# Fitting a minibinder to archaeal Rpo4

The site on Rpo4, a subunit of archaeal DNA-directed RNA polymerase, posed a mixed chemical problem. Its helices presented aromatic and aliphatic side chains to be covered, while neighboring loops exposed backbone groups that needed hydrogen bond partners once water was displaced.

Target sequence: MAKIKRMDPITTAEARTLLEREEENLNTFQEDVLRYLRKFSKLGEEKAKELVERLEKDFNIDKYVAVQIVNIMPEDVNTLKVLLPTGLLISEDTLKKIVDVISEYREK

Starting binder, 73 residues: SEEVELQELFDELISYYVKALLDAKKNKEDEEEEEEIDSFLRSVFRVVSAVLKNDPSEELILVALALLNNIVS

Computed backbone of the complex, before any changes:
Amino acid sequence: MAKIKRMDPITTAEARTLLEREEENLNTFQEDVLRYLRKFSKLGEEKAKELVERLEKDFNIDKYVAVQIVNIMPEDVNTLKVLLPTGLLISEDTLKKIVDVISEYREK
Amino acid sequence: SEEVELQELFDELISYYVKALLDAKKNKEDEEEEEEIDSFLRSVFRVVSAVLKNDPSEELILVALALLNNIVS
């Protein structure tokens, strides 16, 4: 039991920042991965961490699910629902509030 | 919505890869571990990233999802 290694999930924004710190030590494949992260991550690391924490605290969303939401930054309730695990029941009104909070963090 | 599922699963995989890669780099003596980690992702990365970049058909998205689900399960 104590031998099970747990890795906390990180956002793609954090993953991008971590690879950027090692940019001089990346091989060609790892540079391709960084290029993907630069293209597809949507928030800076600090705002992504804030949003994850807000989703956990204000909406009682598990960290794993919150990280997935922040990676995708869904623009509407239907897209947000795709990211929720089967059996997690969240009211339509709460889903709309989550989408609104995400919109606050979007840079436009 | 299958495109969203594909991107979600791929982003999760890449974030996990980055964590594992950086842990391996921190140890300095785990070059073999670093190559194992790269080799794992290399088998899917170019295919799935290309699918996501190129406004894929639903058929291509479903093939990429099947690929990723086989690998993570």

Every structure and outcome here reflects a computed view of the interface rather than a laboratory measurement. The starting binder met the target mainly through its first two helices. Each mutant was compared with the parent sequence, meaning the best design up to that point.

## E to A at position 8, K to Q at 19, R to Y at 46

The predicted binding outcome, relative to the starting binder, was a gain. In binder helix 1, A8 contacted target I72 instead of Q68 and L83, while Q19 kept the hydrogen bond to the target's D8 backbone and added packing against its M7. In helix 2, Y46 lay against target F29 and hydrogen bonded to D32, which arginine had only grazed. Better nonpolar coverage plausibly helped, and all three replacements were carried forward.

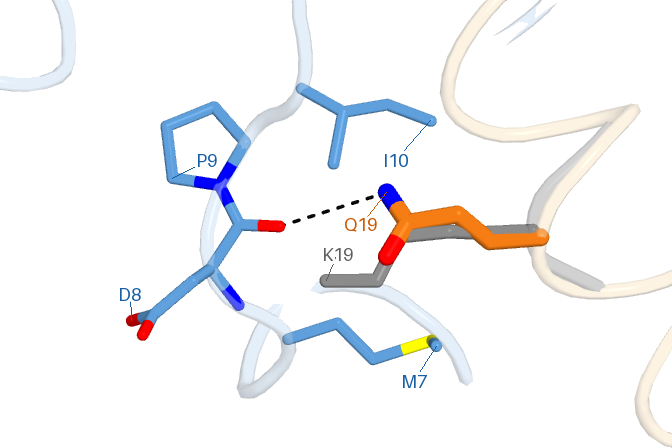
K to Q at position 19, with the old side chain gray, the new one orange, and target M7, D8, P9 and I10 blue. Here and below, any dashes link polar atoms that lie close in one sampled model; the description keeps to bonds found in a majority of the models.

## F to Q at position 10, A to D at 20, L to H at 21, L to D at 41

When these replacements entered the binder, predicted affinity fell sharply, and no reliable complex emerged. Binder F10, L21 and L41 had rested on target Y36, Q30 and F29, respectively, while binder A20 had no stable partner. Making them all polar probably spoiled hydrophobic packing or the fold itself.

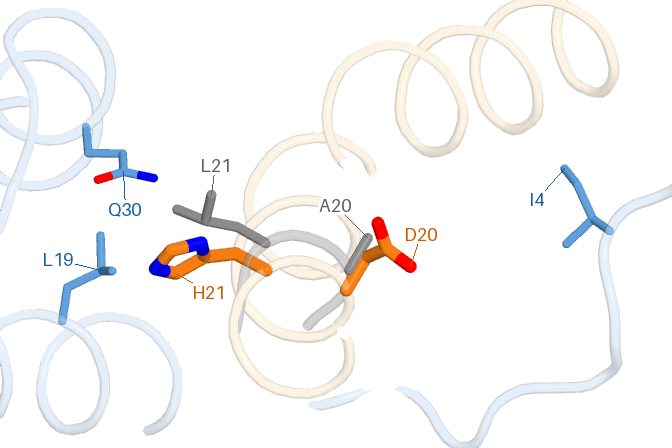
L to H at position 21 and A to D at 20, with target I4, L19 and Q30.

## F to L at position 10, D to H at 11, Q to R at 19, L to Y at 41

This set likely favored complex formation. Binder L10 still touched target Y36, and binder H11 added packing on that ring while preserving aspartate's hydrogen bond to it. Binder R19 retained the bond to the target's D8 backbone.

Binder Y41 reached target I4 rather than F29, and binder E12 gained a salt bridge with target R6, suggesting a closer fit to the target's N-terminal loop. No single replacement could be credited, and all four joined the parent sequence.

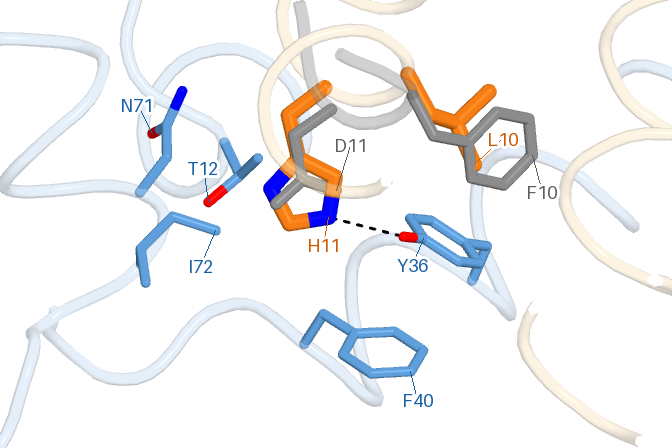
D to H at position 11 and F to L at 10, with target T12, Y36 and N71.

## L to N at position 13, L to F at 22, Y to W at 41, Y to Q at 46

Against the parent sequence, this mutant was predicted to be far worse. Binder F22 spread from target L18 onto L19 and E22, but binder W41 left target I4 for F29. The binder's N13 and Q46 had no lasting contacts, and its K25 lost hydrogen bonds. These losses apparently outweighed the added packing.

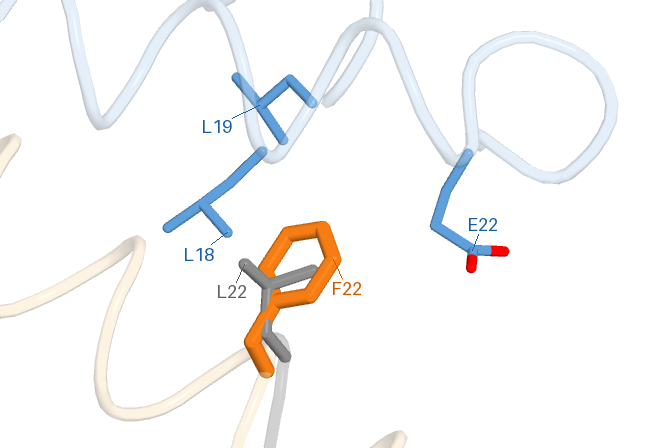
L to F at position 22, with target L18, L19 and E22.

## L to Q at position 9, H to T at 11, L to V at 22, R to M at 42

The computed outcome was a large loss, with no dependable pose to inspect. Binder H11 had fitted among target T12, Y36 and N71, and binder L22 against target L18. The shorter, beta-branched threonine and valine may have reached less well and destabilized the helix.

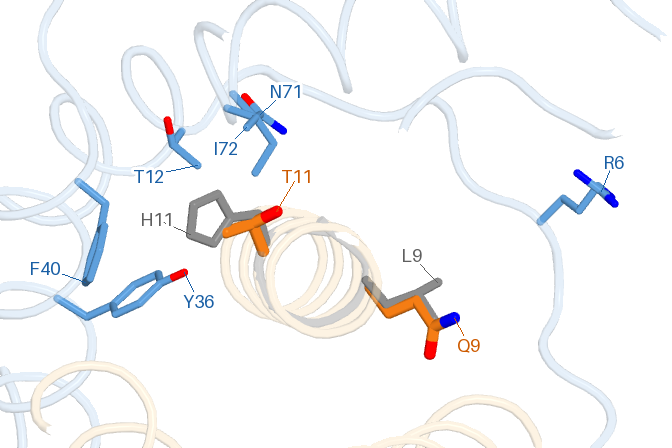
H to T at position 11 and L to Q at 9, with target R6, T12, Y36 and N71.

## Q to E at position 7, A to Y at 8, Y to F at 16, R to Y at 19

With these replacements, expected affinity dropped steeply and the binder's placement became uncertain. Binder Y16 and R19 had hydrogen bonded to the target backbone at M7 and D8. Those bonds may have been lost, and tyrosine may have crowded the space beside target I72 where alanine had fitted.

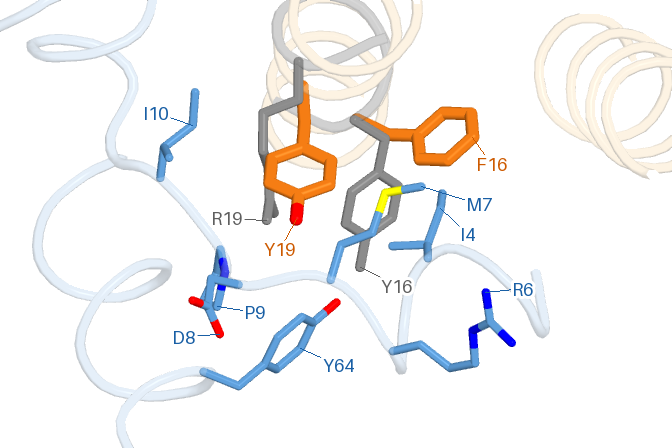
Y to F at position 16 and R to Y at 19, with target M7, D8, P9 and I10.

## R to L at position 19, Y to L at 41, Y to H at 46

This combination likely disfavored complex formation strongly. Binder L19 still touched target I10, but its hydrocarbon side chain could not bond to the D8 backbone. Binder L41 returned from target I4 to F29, and binder H46 lost hold of target F29 and D32, so contacts with both loop and helix suffered.

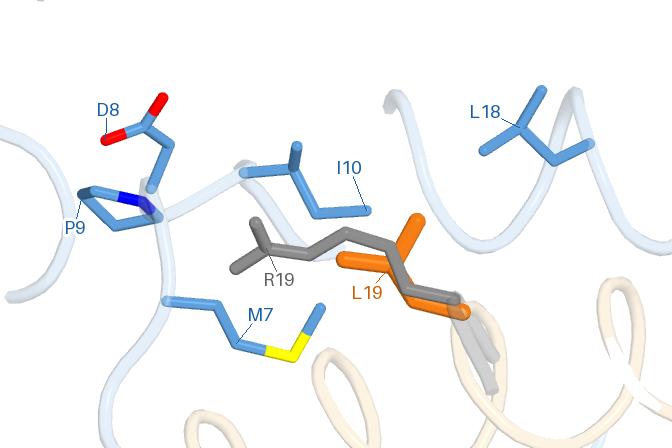
R to L at position 19, with target M7, D8 and I10.

## Y to F at position 17, D to P at 38, F to Y at 45

Beside the parent sequence, the prediction was much worse and offered no trustworthy pose. Binder D38 had hydrogen bonded to target N27 and Q30, whereas proline lacked that carboxylate and probably distorted helix 2. The aromatic swaps also removed one hydroxyl and added another near target F29 and V33.

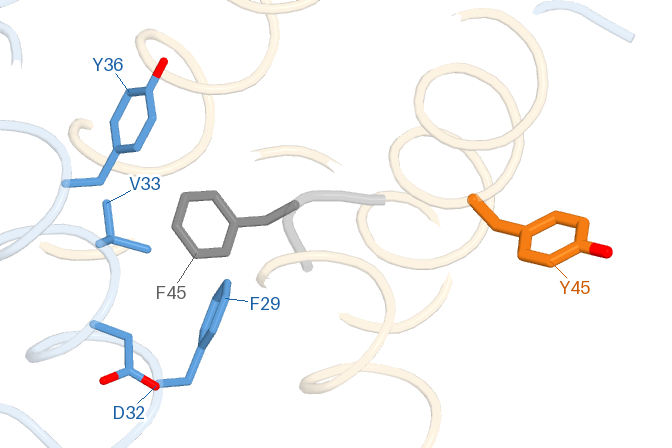
F to Y at position 45, laid onto the parent's pose, with target F29, D32, V33 and Y36.

## Q to K at position 7, S to P at 15, F to M at 45

The modelled result was a heavy loss. Binder K7 stayed on target I72, but binder P15 gave up serine's bond to the target's I10 backbone and may have strained helix 1. Binder M45 touched only target F29, where phenylalanine had also covered D32, V33 and Y36.

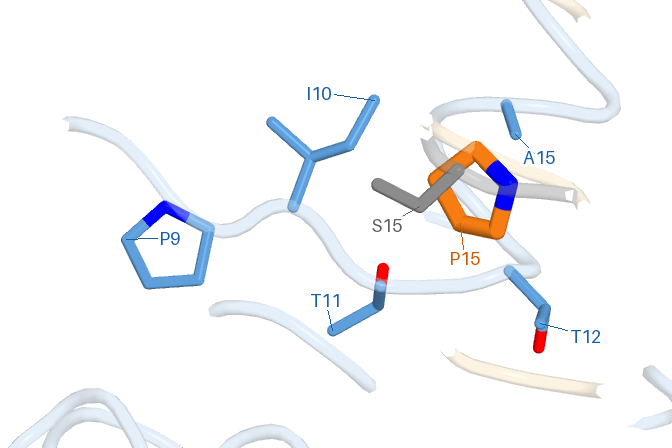
S to P at position 15, with target P9, I10, T12 and A15.

## I to V at position 14, R to K at 42, I to V at 71

When these replacements went in, predicted affinity held about level. Binder V14 kept target Y36 and L37, binder K42 kept target F29, and V71 in binder helix 3 kept its backbone bond to target I4. Similar chemistry seemingly did similar work, and the parent sequence stayed unchanged.

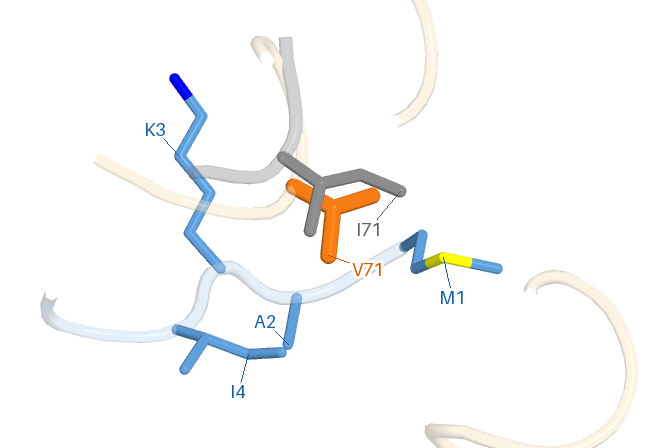
I to V at position 71, with target M1, A2, K3 and I4.

## L to M at position 21, L to V at 22, Y to W at 41, F to H at 45

These replacements likely hindered complex formation severely. Binder M21 added target L19 and binder V22 retained target L18, but binder W41 moved from target I4 to F29. Binder H45 also reached only F29, suggesting that a smaller, polar ring covered this target helix poorly.

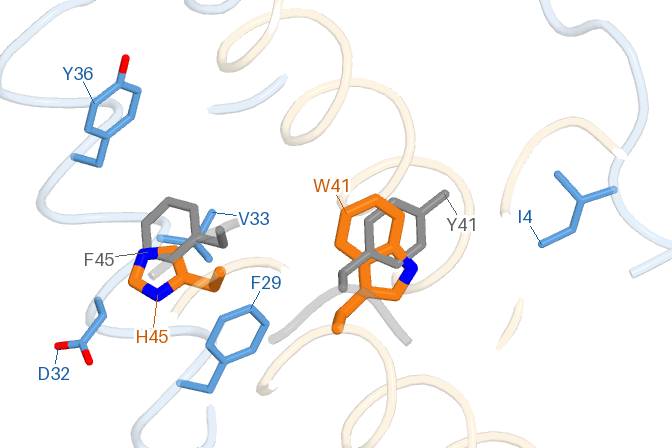
F to H at position 45 and Y to W at 41, with target I4, F29, V33 and Y36.

## L to V at position 10, E to L at 12, L to K at 13

Compared with the parent sequence, predicted binding was worse. Binder V10 still met target Y36. Binder L12 lay against target P9 and Y64, but without a carboxylate it lost the R6 salt bridge and Y64 hydrogen bond. The binder's K13, F40 and I71 were also out of steady contact with target I4, suggesting a looser loop.

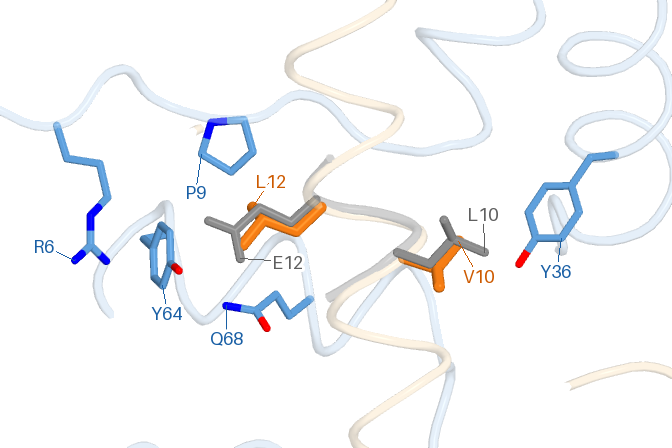
E to L at position 12 and L to V at 10, with target R6, P9, Y36 and Y64.

## S to I at position 1, R to F at 19, F to Y at 40

The expected binding outcome was a major loss, and the complex could not be placed reliably. Phenylalanine lacked the side-chain donors that binder R19 had offered the target's D8 backbone. That was one possible cause, though the changes near target V82 and I4 could have contributed.

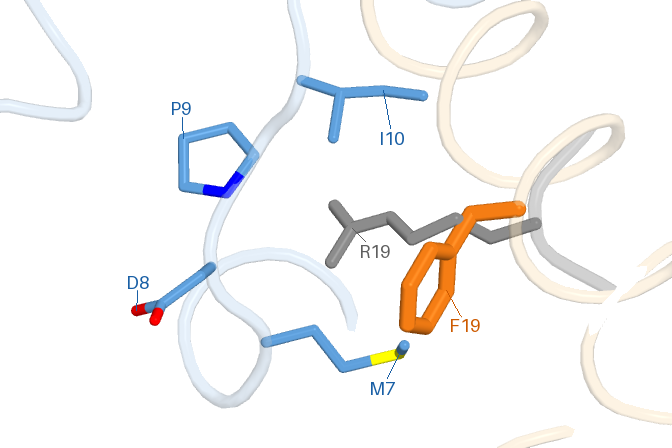
R to F at position 19, with target M7, D8, P9 and I10.

## L to Y at position 10, Y to W at 16, D to N at 38

Once these replacements were made, computed affinity fell a long way. Binder Y10 remained on target Y36. Binder W16 kept target I4 but lost M7 and P9, perhaps because indole could not reproduce tyrosine's bonding geometry. Binder N38 still bonded to target Q30 but lost N27 and F29.

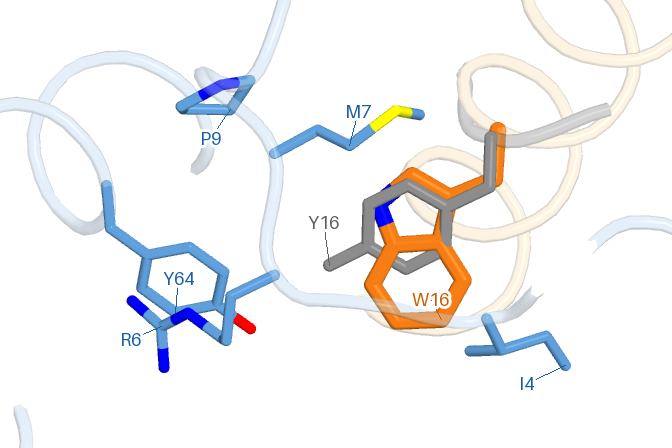
Y to W at position 16, with target I4, M7 and P9.

## E to A at position 5, F to M at 40, Y to E at 46, L to K at 52

This set likely disfavored complex formation. Binder A5 and M40 kept their predecessors' contacts, but binder E46 lost target F29 and D32, possibly repelled by the aspartate. Binder K52 gained packing on target Y36 and F40 while bringing its positive charge close to target K39.

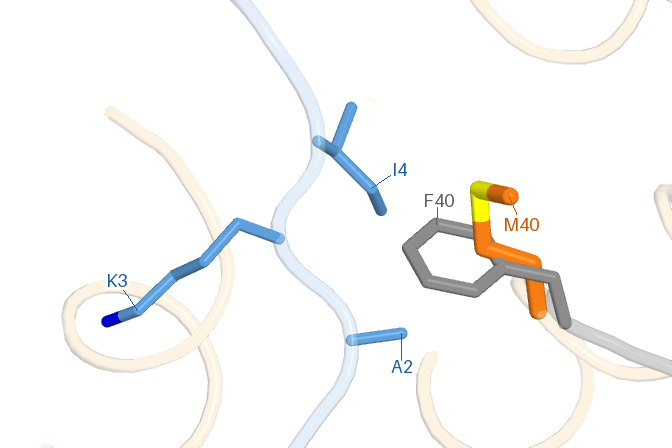
F to M at position 40, with target A2, K3 and I4.

## Y to R at position 16, E to I at 34, I to V at 71

Relative to the parent sequence, this mutant was computed to be worse. Binder R16 kept none of tyrosine's loop contacts, and binder I34 could not hydrogen bond to target Q30. Binder V71 lost target I4, which it had held in an earlier mutant, so that loss probably depended on the accompanying replacements.

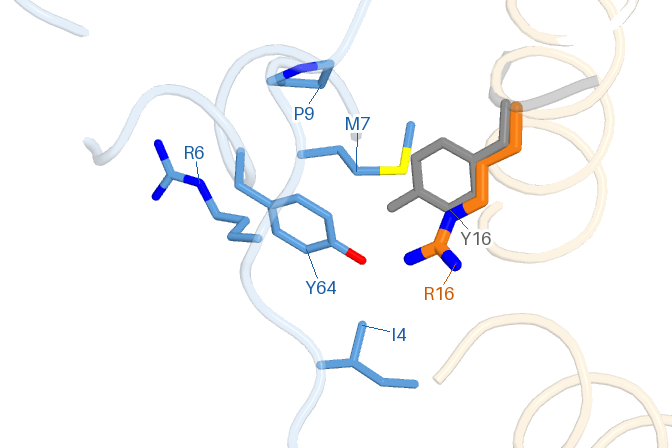
Y to R at position 16, with target I4, R6, M7 and P9.

## V to I at position 4, A to V at 8, S to A at 15

The predicted outcome was a loss. Binder I4 traded target T79 for I72, and binder V8 added target Q68. Binder A15, lacking a hydroxyl, lost the bond to the target's I10 backbone, and binder E12 lost its salt bridge. Extra carbon apparently did not compensate.

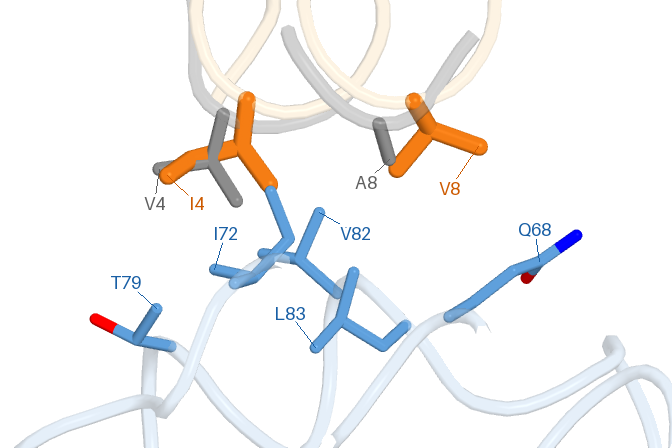
V to I at position 4 and A to V at 8, with target Q68, I72, T79, V82 and L83.

## F to W at position 40, Y to M at 41, R to F at 42

With these replacements in helix 2, modelled affinity dropped greatly. Binder W40 had no stable partner, while the binder's M41 and F42 both lay on target F29. Target I4 thus lost packing from binder positions 40 and 41 and its backbone bond to binder I71, plausibly freeing the loop.

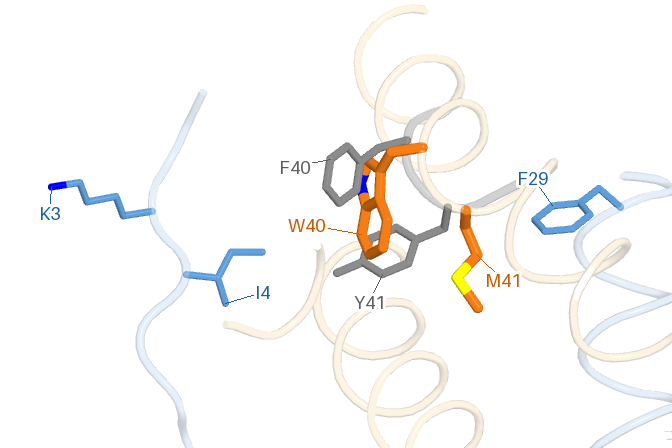
F to W at position 40 and Y to M at 41, with target K3, I4 and F29.

## I to V at position 14, F to K at 40, V to L at 72

These replacements likely favored complex formation. Binder V14 preserved packing on target Y36 and L37, binder K40 met target A2 instead of I4, and L72 in the binder's tail reached target I4 as well as R6. Because V14 had also appeared in a neutral mutant, the other two were the likelier contributors, though neither was tested alone. All three were kept.

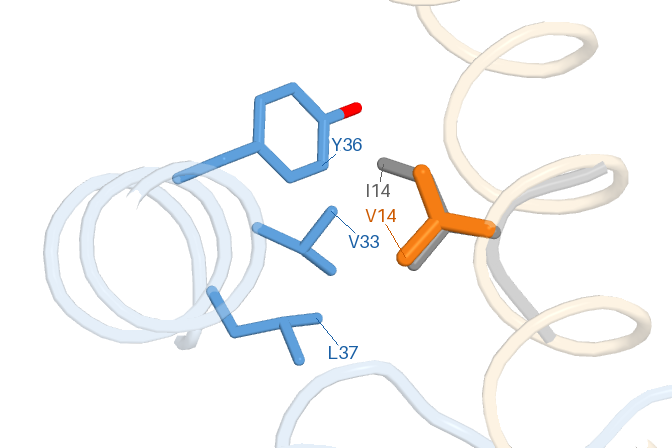
I to V at position 14, with target V33, Y36 and L37.

## The resulting design

That last mutant was the best overall and was predicted to bind far better than the start. It carried A8, L10, H11, V14, R19, K40, Y41, Y46 and L72.

Final sequence: SEEVELQALLHELVSYYVRALLDAKKNKEDEEEEEEIDSKYRSVFYVVSAVLKNDPSEELILVALALLNNILS

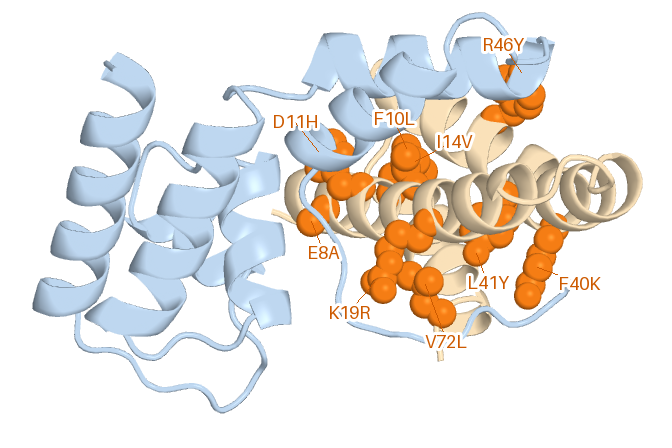
The final complex, with the target pale blue, the binder pale orange, and side chains that differ from the start as orange spheres.

## What Rpo4 wanted from a binder

Replacements always came in groups, so these preferences remained inferences. Over the target helix bearing F29, D32, V33 and Y36, the predictions favored rings at binder H11, F45 and Y46, nonpolar packing at binder positions 10 and 14, and hydrogen bond acceptors at binder E34 and D38.

Along the target's N-terminal loop, they favored binder S15, Y16 and a long donor such as R19 to bond with exposed backbone, and binder E12 to pair with target R6. Binder Y41, I71 and L72 supplied packing around target I4.

The predictions disfavored designs with proline in the interface helices, like charges near target D32 or K39, reduced aromatic coverage at binder positions 45 and 46, or nonpolar side chains in place of the loop's polar partners at binder positions 12, 15 and 19.